User: The target is a DUF4280 domain-containing protein from Bacillales: MMLALLQVLAMGLFSPEYSYVVRGATLKCSQGTDPGILNLPWCHGVYSLDKPVMNVADHVPGVNIGCFGFCKAAGGDVCVPQTFSKWTDGKHDVLIDNEHALLSRSQLVCNRSGIITIEKDGQD

The starting nanobody is: QVQLQESGGGLVQAGGSLRLTCALSERTDRNYVLGWFRQPPGKEREFVASLDVARDTAHYTDSVKGRFTISRDNAENTLYLQMNSLKTEDTAVYYCAAVRRYFGGSDRYFAYWGQGTQVTVSS

The predicted pose of the binder on its target:
């Protein structure tokens, strides 16, 4: 019991810096001119202060992933996200609706050569 | 569909100022990103500035930071680009543009462009 408590305290001191991501998070695309918005028109049943917590499957263009303004890779035309793969680096030991929870460290690839990152996790 | 019309271009000496105006045919709601692009002689069109209507935040290309200011007047459906300390390198056709962020449907994204206004900076 004493040893297990000390191990828990030590693990807390060395935890990676990341946070869970909720609906309304601000996204950045390496090819976008402006930030995008992470959306969820439903919920997965888990909330942080009345905001739905996201998972790594929340990558659907036009549903979860909004426009980043103008796209530099598209010659300055409108951003049309091409985000067909899941977010990377979710919380592997936490499942929300059978998918890993989305973390602020997670990244998403756009097939138009953009790398999408989480700029603000939405919990502020 | 949004129609855009630029005005305010002209000939100005280096170090001078101009204010470009872009009239939009419709009120822009919080889903819009508004922008200015320019096409220097013999070069491809390049990003100058953008305004995220929802966050009321502006972004600028590095070469114009501190000299140019993007702003809007929602009551008049007008986007502005205040250009100060103009340089000969700022000579270009300037275009205003608008995109609407859209959820609930794929591939209904269009950038709407004006016809452009010429800015010429003489030494």
């Amino acid at each position: 019991m004493m040893l297990a408590l000390l191990q828990v305290l030590a693990m807390g001191l060395f935890s990676p810096e990341y946070s869970y991501v909720v609906r309304g998070a601000t996204l950045k695309c390496s090819q976008g001119t402006d930030p995008g918005i992470l959306n969820l028109p439903w919920c997965h049943g888990v909330y942080s202060l009345d905001k739905p917590v996201m998972n790594v499957a929340d990558h659907v263009p036009g549903v979860n992933i909004g426009c980043f303004g103008f796209c530099k890779a598209a010659g300055g035309d409108v951003c049309v996200p091409q985000t067909f793969s899941k977010w990377t680096d979710g919380k592997h030991d936490v499942l929300i609706d059978n998918e890993h929870a989305l973390l602020s460290r997670s990244q998403l690839v756009c097939n138009r050569s953009g790398i999408i990152t989480i700029e603000k996790d939405g919990q502020d | 569909q949004v129609q855009l019309q630029e005005s305010g271009g002209g000939l100005v000496q280096a170090g001078g100022s101009l204010r470009l105006t872009c009239a939009l045919s419709e009120r822009t709601d919080r889903n819009y990103v508004l922008g200015w692009f320019r096409q220097p002689p013999g070069k491809e069109r390049e990003f100058v500035a953008s305004l995220d209507v929802a966050r009321d935040t502006a972004h600028y290309t590095d070469s114009v930071k501190g000299r140019f200011t993007i702003s809007r007047d929602n009551a008049e459906n007008t986007l502005y680009l205040q250009m100060n300390s103009l340089k000969t390198e700022d000579t270009a056709v300037y275009y205003c543009a608008a995109v609407r962020r859209y959820f609930g449907g794929s591939d209904r994204y269009f950038a709407y462009w004006g016809q452009g206004t010429q800015v010429t900076v003489s030494s």

Where do they meet?

Expert: Mostly on target loops: Thr33 to Pro35, Pro61, Gly62 and the stretch from Cys67 to Pro81, plus Ile37 in a strand. Numbering is sequential along each chain, without an antibody scheme. All structures and binding outcomes here are computed estimates, not measurements.

User: What do F103L and G105L do? In CDR3, Phe103 rests on target Ile37, Asn39, Val63 and Gly66, while Gly105 grazes Gly62.

Expert: Computed binding goes down, with no reliable pose. Leucine may restrict the loop where glycine allowed flexibility, but the mutations aren't separated.

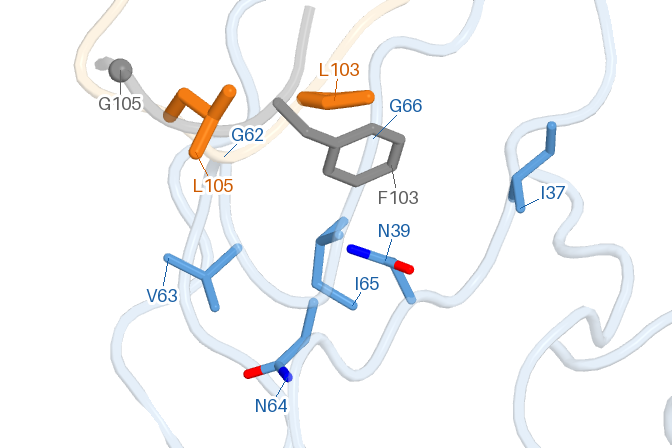
F103L and G105L on the earlier pose near target Ile37 and Gly62, with old side chains gray, new ones orange and target residues blue. Dashes in these pictures mark polar contacts in a single prediction; the text follows the consensus of the predictions, so the two can differ.

User: And V99I with R101E? Val99 touches target Gly69, Phe70 and Val78; Arg101 touches Cys67 and hydrogen-bonds to Pro35's backbone.

Expert: Predicted affinity decreases sharply, and placement is uncertain. Glutamate cannot donate that bond, and isoleucine may crowd the target.

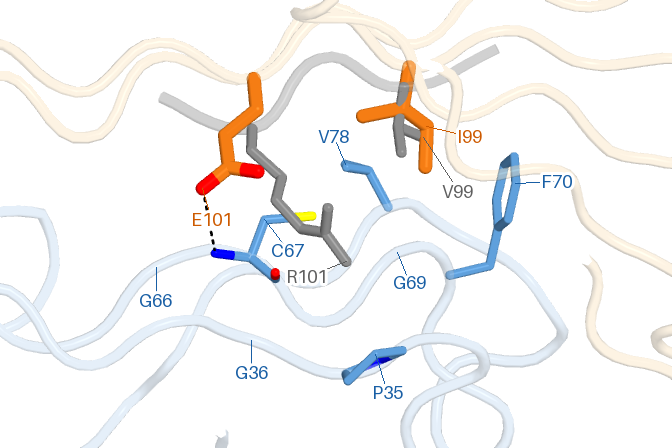
V99I and R101E near target Pro35, Cys67 and Phe70.

User: What about V33I, S50R, V99Y and Y109F? Binder Val33 contacts target Asp34, Gly69 and Phe70, Ser50 hydrogen-bonds to Asp34, Val99 meets Phe70, and Tyr109 skims Gly62 and Val78 to Val80.

Expert: Predicted binding is much weaker, without a dependable pose. Arginine and tyrosine may be too bulky at 50 and 99.

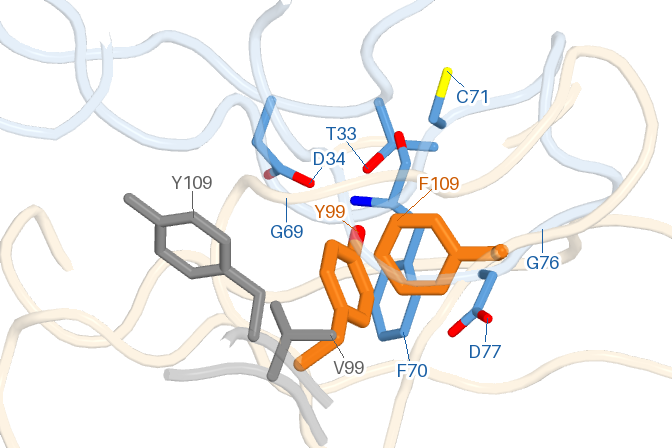
V99Y and Y109F on the earlier pose, with target Asp34, Phe70 and Asp77.

User: S50N and V99I, at those same contacts with target Asp34 and Phe70?

Expert: The modelled interaction gets far weaker, and no clear pose emerges. Even modest enlargement may be too much at one or both positions.

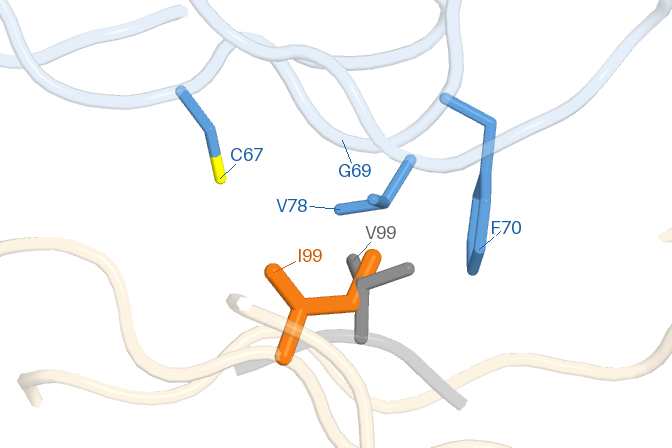
V99I beside target Gly69, Phe70 and Val78.

User: V99A shrinks that valine, alongside G104N. Gly104 shares a backbone hydrogen bond with target Gly62.

Expert: This candidate is predicted to bind more weakly, in no definite orientation. Alanine probably covers less of target Phe70, and asparagine may distort the loop.

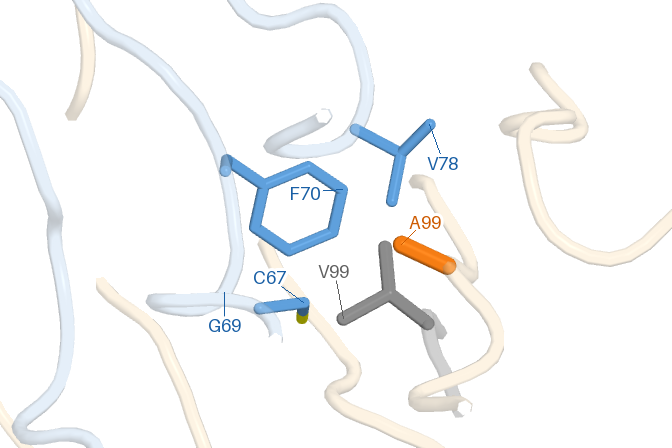
V99A beside target Phe70 and Val78.

User: How about F103Y and G104L, at the contacts with target Ile37 and Gly62?

Expert: Computed binding goes down, and the pose is unresolved. Both replacements of Gly104 accompany losses, hinting that the loop needs glycine's backbone freedom.

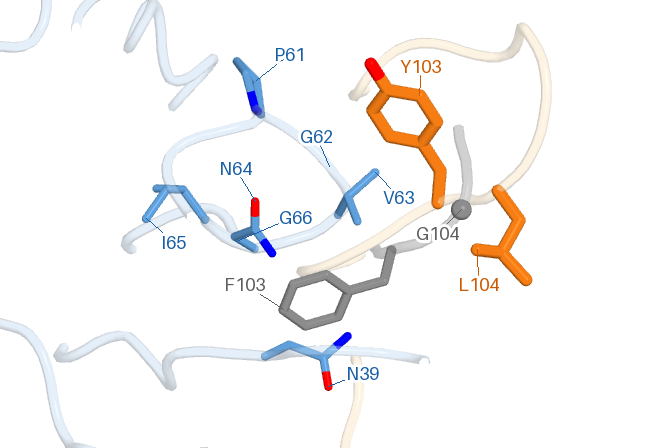
F103Y and G104L near target Asn39, Gly62 and Val63.

User: And V99A with A111D? Besides Val99, Ala111 also lightly touches target Phe70 and Val78.

Expert: Predicted affinity decreases steeply, with no trustworthy pose. Aspartate might repel target Asp77, compounding any lost packing.

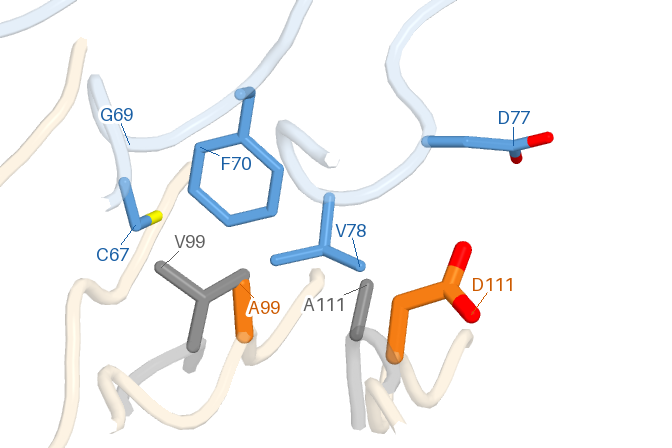
V99A and A111D near target Phe70, Asp77 and Val78.

User: What of A97Y and Y109D? Ala97 sits against target Phe70, and Tyr109 brushes Val78 and Val80.

Expert: Predicted binding is far weaker and the placement unclear. A ring at 97 may collide with Phe70, while a charge suits those valines poorly.

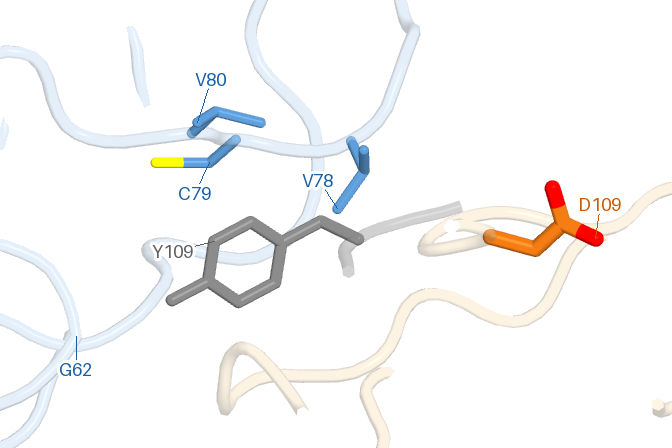
Y109D on the earlier pose, beside target Val78 and Val80.

User: V33Y and S50T? Binder Val33 touches target Asp34, Gly69 and Phe70, and Ser50 bonds to Asp34.

Expert: The modelled interaction gets much stronger, making this the best design so far. Tyr33 keeps valine's contacts and adds target Cys67. Thr50 retains the hydrogen bond and touches target Thr33 and Phe70.

The pose shifts: binder Phe47 reaches Lys72, and Tyr102 reaches Gly62 and Cys67. Binder Arg55 and Arg101 lose Pro35, and Val99 loses Gly69. Broader packing probably outweighs these losses, though neither mutation is isolated.

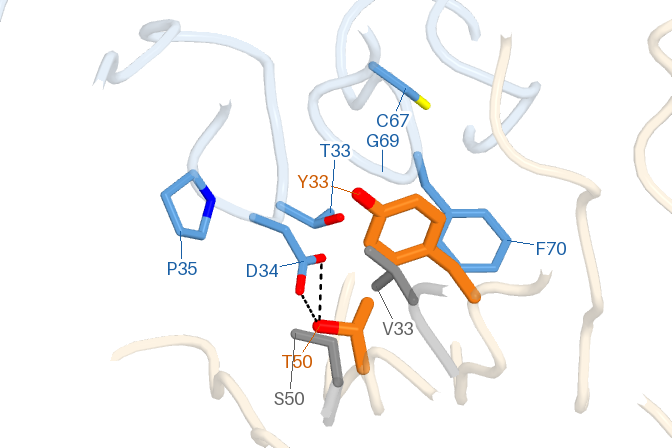
V33Y and S50T with target Asp34, Cys67 and Phe70.

User: On that design, what about L34Y, T50S, R108V and A111N? Binder Leu34 grazes target Phe70, Thr50 contacts Thr33, Asp34 and Phe70, Arg108 has no lasting contact, and Ala111 touches Asp77, bonding through its own backbone.

Expert: Predicted affinity increases, and all four carry forward. Binder Tyr34 still only grazes Phe70, and Val108 makes no lasting contact. Ser50 keeps Asp34 and Phe70. Asn111 rests on Asp77 and now bonds to Val78's backbone, while Tyr109 settles against Val80. Better anchoring of this target loop may explain the gain.

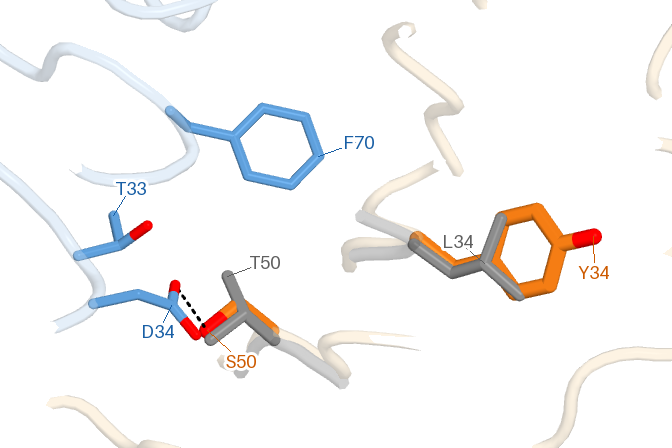
T50S and L34Y near target Thr33, Asp34 and Phe70.

User: Y34F and F103I? Binder Tyr34 and Phe103 only brush target Phe70 and Gly62, respectively.

Expert: Computed binding goes down sharply. The replacements make the same faint contacts, so the interface doesn't explain it.

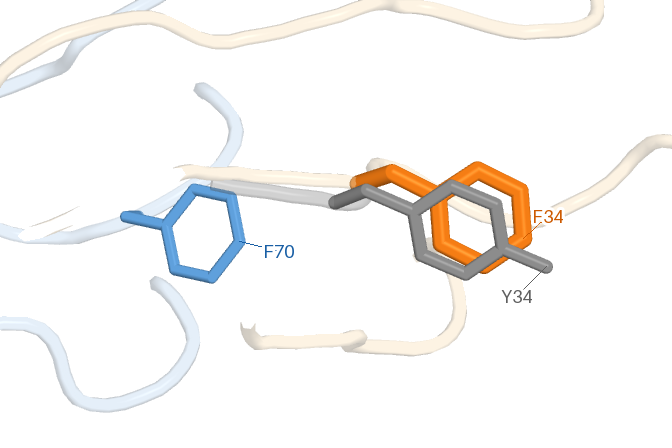
Y34F beside target Phe70.

User: And H59G with R101V? His59 hydrogen-bonds to target Asp34 and leans on Pro35; Arg101 touches Cys67.

Expert: This candidate is predicted to bind far more weakly. Val101 keeps Cys67, but Gly59 loses touch with the target. Ser50 trades Phe70 for a bond to target Thr33's backbone, and Tyr102 loses Cys67 and Val80. Removing a partner of Asp34 plausibly contributes.

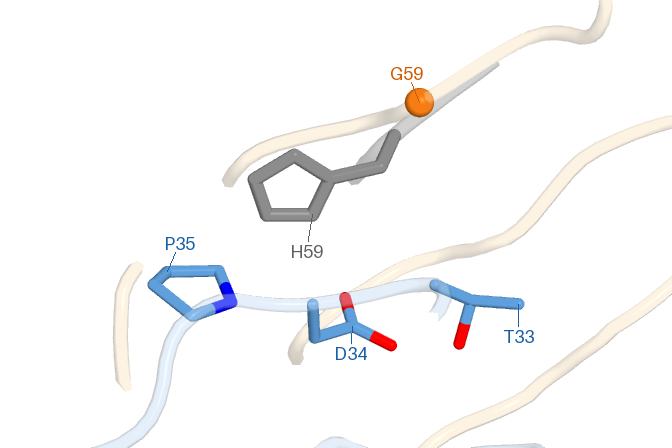
H59G near target Asp34 and Pro35.

User: What about Y33N and Y102F? Binder Tyr33 covers target Asp34, Cys67, Gly69 and Phe70; Tyr102 covers Pro61, Cys67, Val80 and Pro81.

Expert: Predicted binding is much weaker. Asn33 keeps only a hydrogen bond to Asp34, and Phe102 just grazes Cys67. Binder Ser50, His59 and Arg101 also lose packing. A few contacts form elsewhere, but apparently cannot replace the tyrosines' broad coverage.

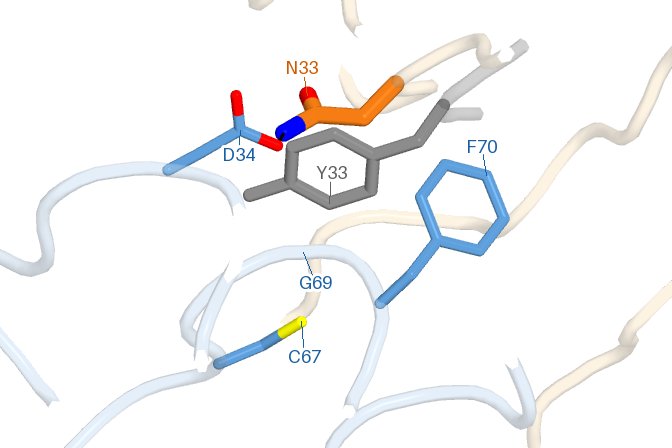
Y33N with target Asp34, Cys67 and Phe70.

User: Y34L and S50K? Binder Tyr34 skims target Phe70, while Ser50 touches it and bonds to Asp34.

Expert: Predicted affinity decreases greatly, with no settled pose. Leu34 was tolerated earlier, so lysine is the likelier cause, perhaps too long despite complementing Asp34's charge.

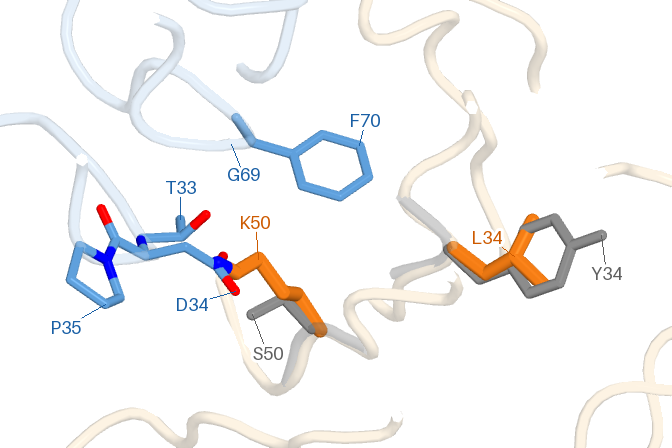
S50K and Y34L on the earlier pose, near target Asp34 and Phe70.

User: S50F and Y102L, replacing that serine and the tyrosine over target Pro61, Cys67, Val80 and Pro81?

Expert: The modelled interaction gets far weaker, and its geometry is uncertain. Phenylalanine cannot hydrogen-bond to Asp34, and leucine probably covers less than tyrosine.

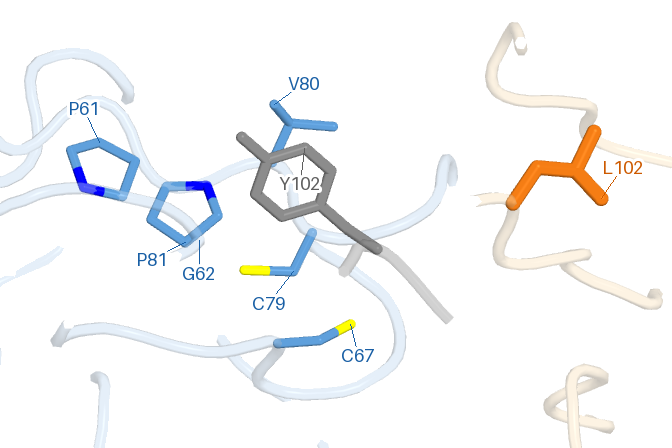
Y102L on the earlier pose, among target Pro61, Cys67, Val80 and Pro81.

User: And F103L with Y109F? Phe103 grazes target Gly62, and Tyr109 rests on Val78 and Val80.

Expert: Computed binding goes up, and both mutations are kept. Leu103 still grazes Gly62, and Phe109 retains only Val80. Dropping a hydroxyl may suit this nonpolar spot, but the contacts don't explain the gain. Both appeared in earlier losing candidates, so context seems to matter.

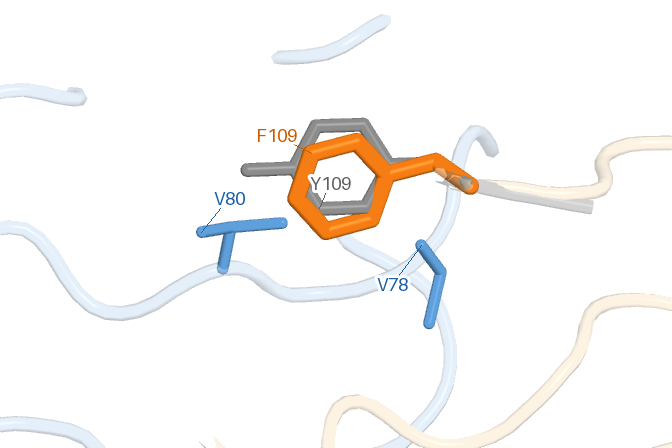
Y109F beside target Val78 and Val80.

User: Which design comes out best?

Expert: That one, with a confidently modelled interface and far stronger predicted binding than the start. It carries V33Y, L34Y, F103L, R108V, Y109F and A111N: QVQLQESGGGLVQAGGSLRLTCALSERTDRNYYYGWFRQPPGKEREFVASLDVARDTAHYTDSVKGRFTISRDNAENTLYLQMNSLKTEDTAVYYCAAVRRYLGGSDVFFNYWGQGTQVTVSS

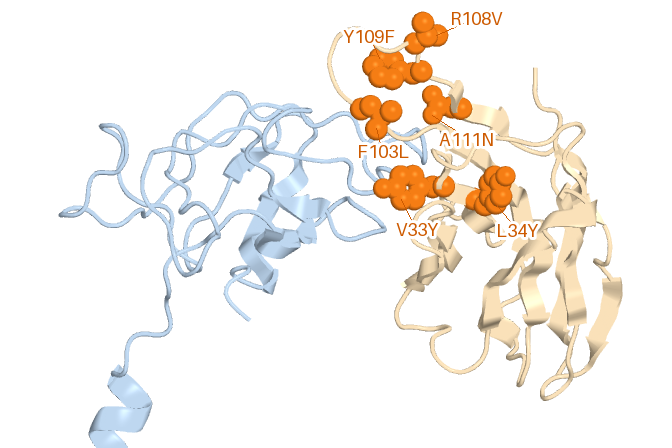
The final complex, with the target pale blue, the binder pale orange and the side chains that differ from the start as orange spheres.

User: What does this target want from a binder?

Expert: The predictions favor surrounding target Phe70 with binder Tyr33, Phe37 and compact Ala97 and Val99. Target Asp34 takes hydrogen bonds from His59 and a small hydroxyl side chain, serine or threonine, at 50. Binder Tyr102 spreads across target Pro61, Cys67, Val80 and Pro81, while Phe109 adds nonpolar contact with Val80 and Asn111 bonds to Val78's backbone.

They disfavor larger residues at binder positions 50 and 97, resizing Val99, replacing Gly104, stripping the rings from 33, 59 or 102, and acidic side chains at 101, 109 or 111. Every candidate combines mutations, so each single-position preference remains an inference.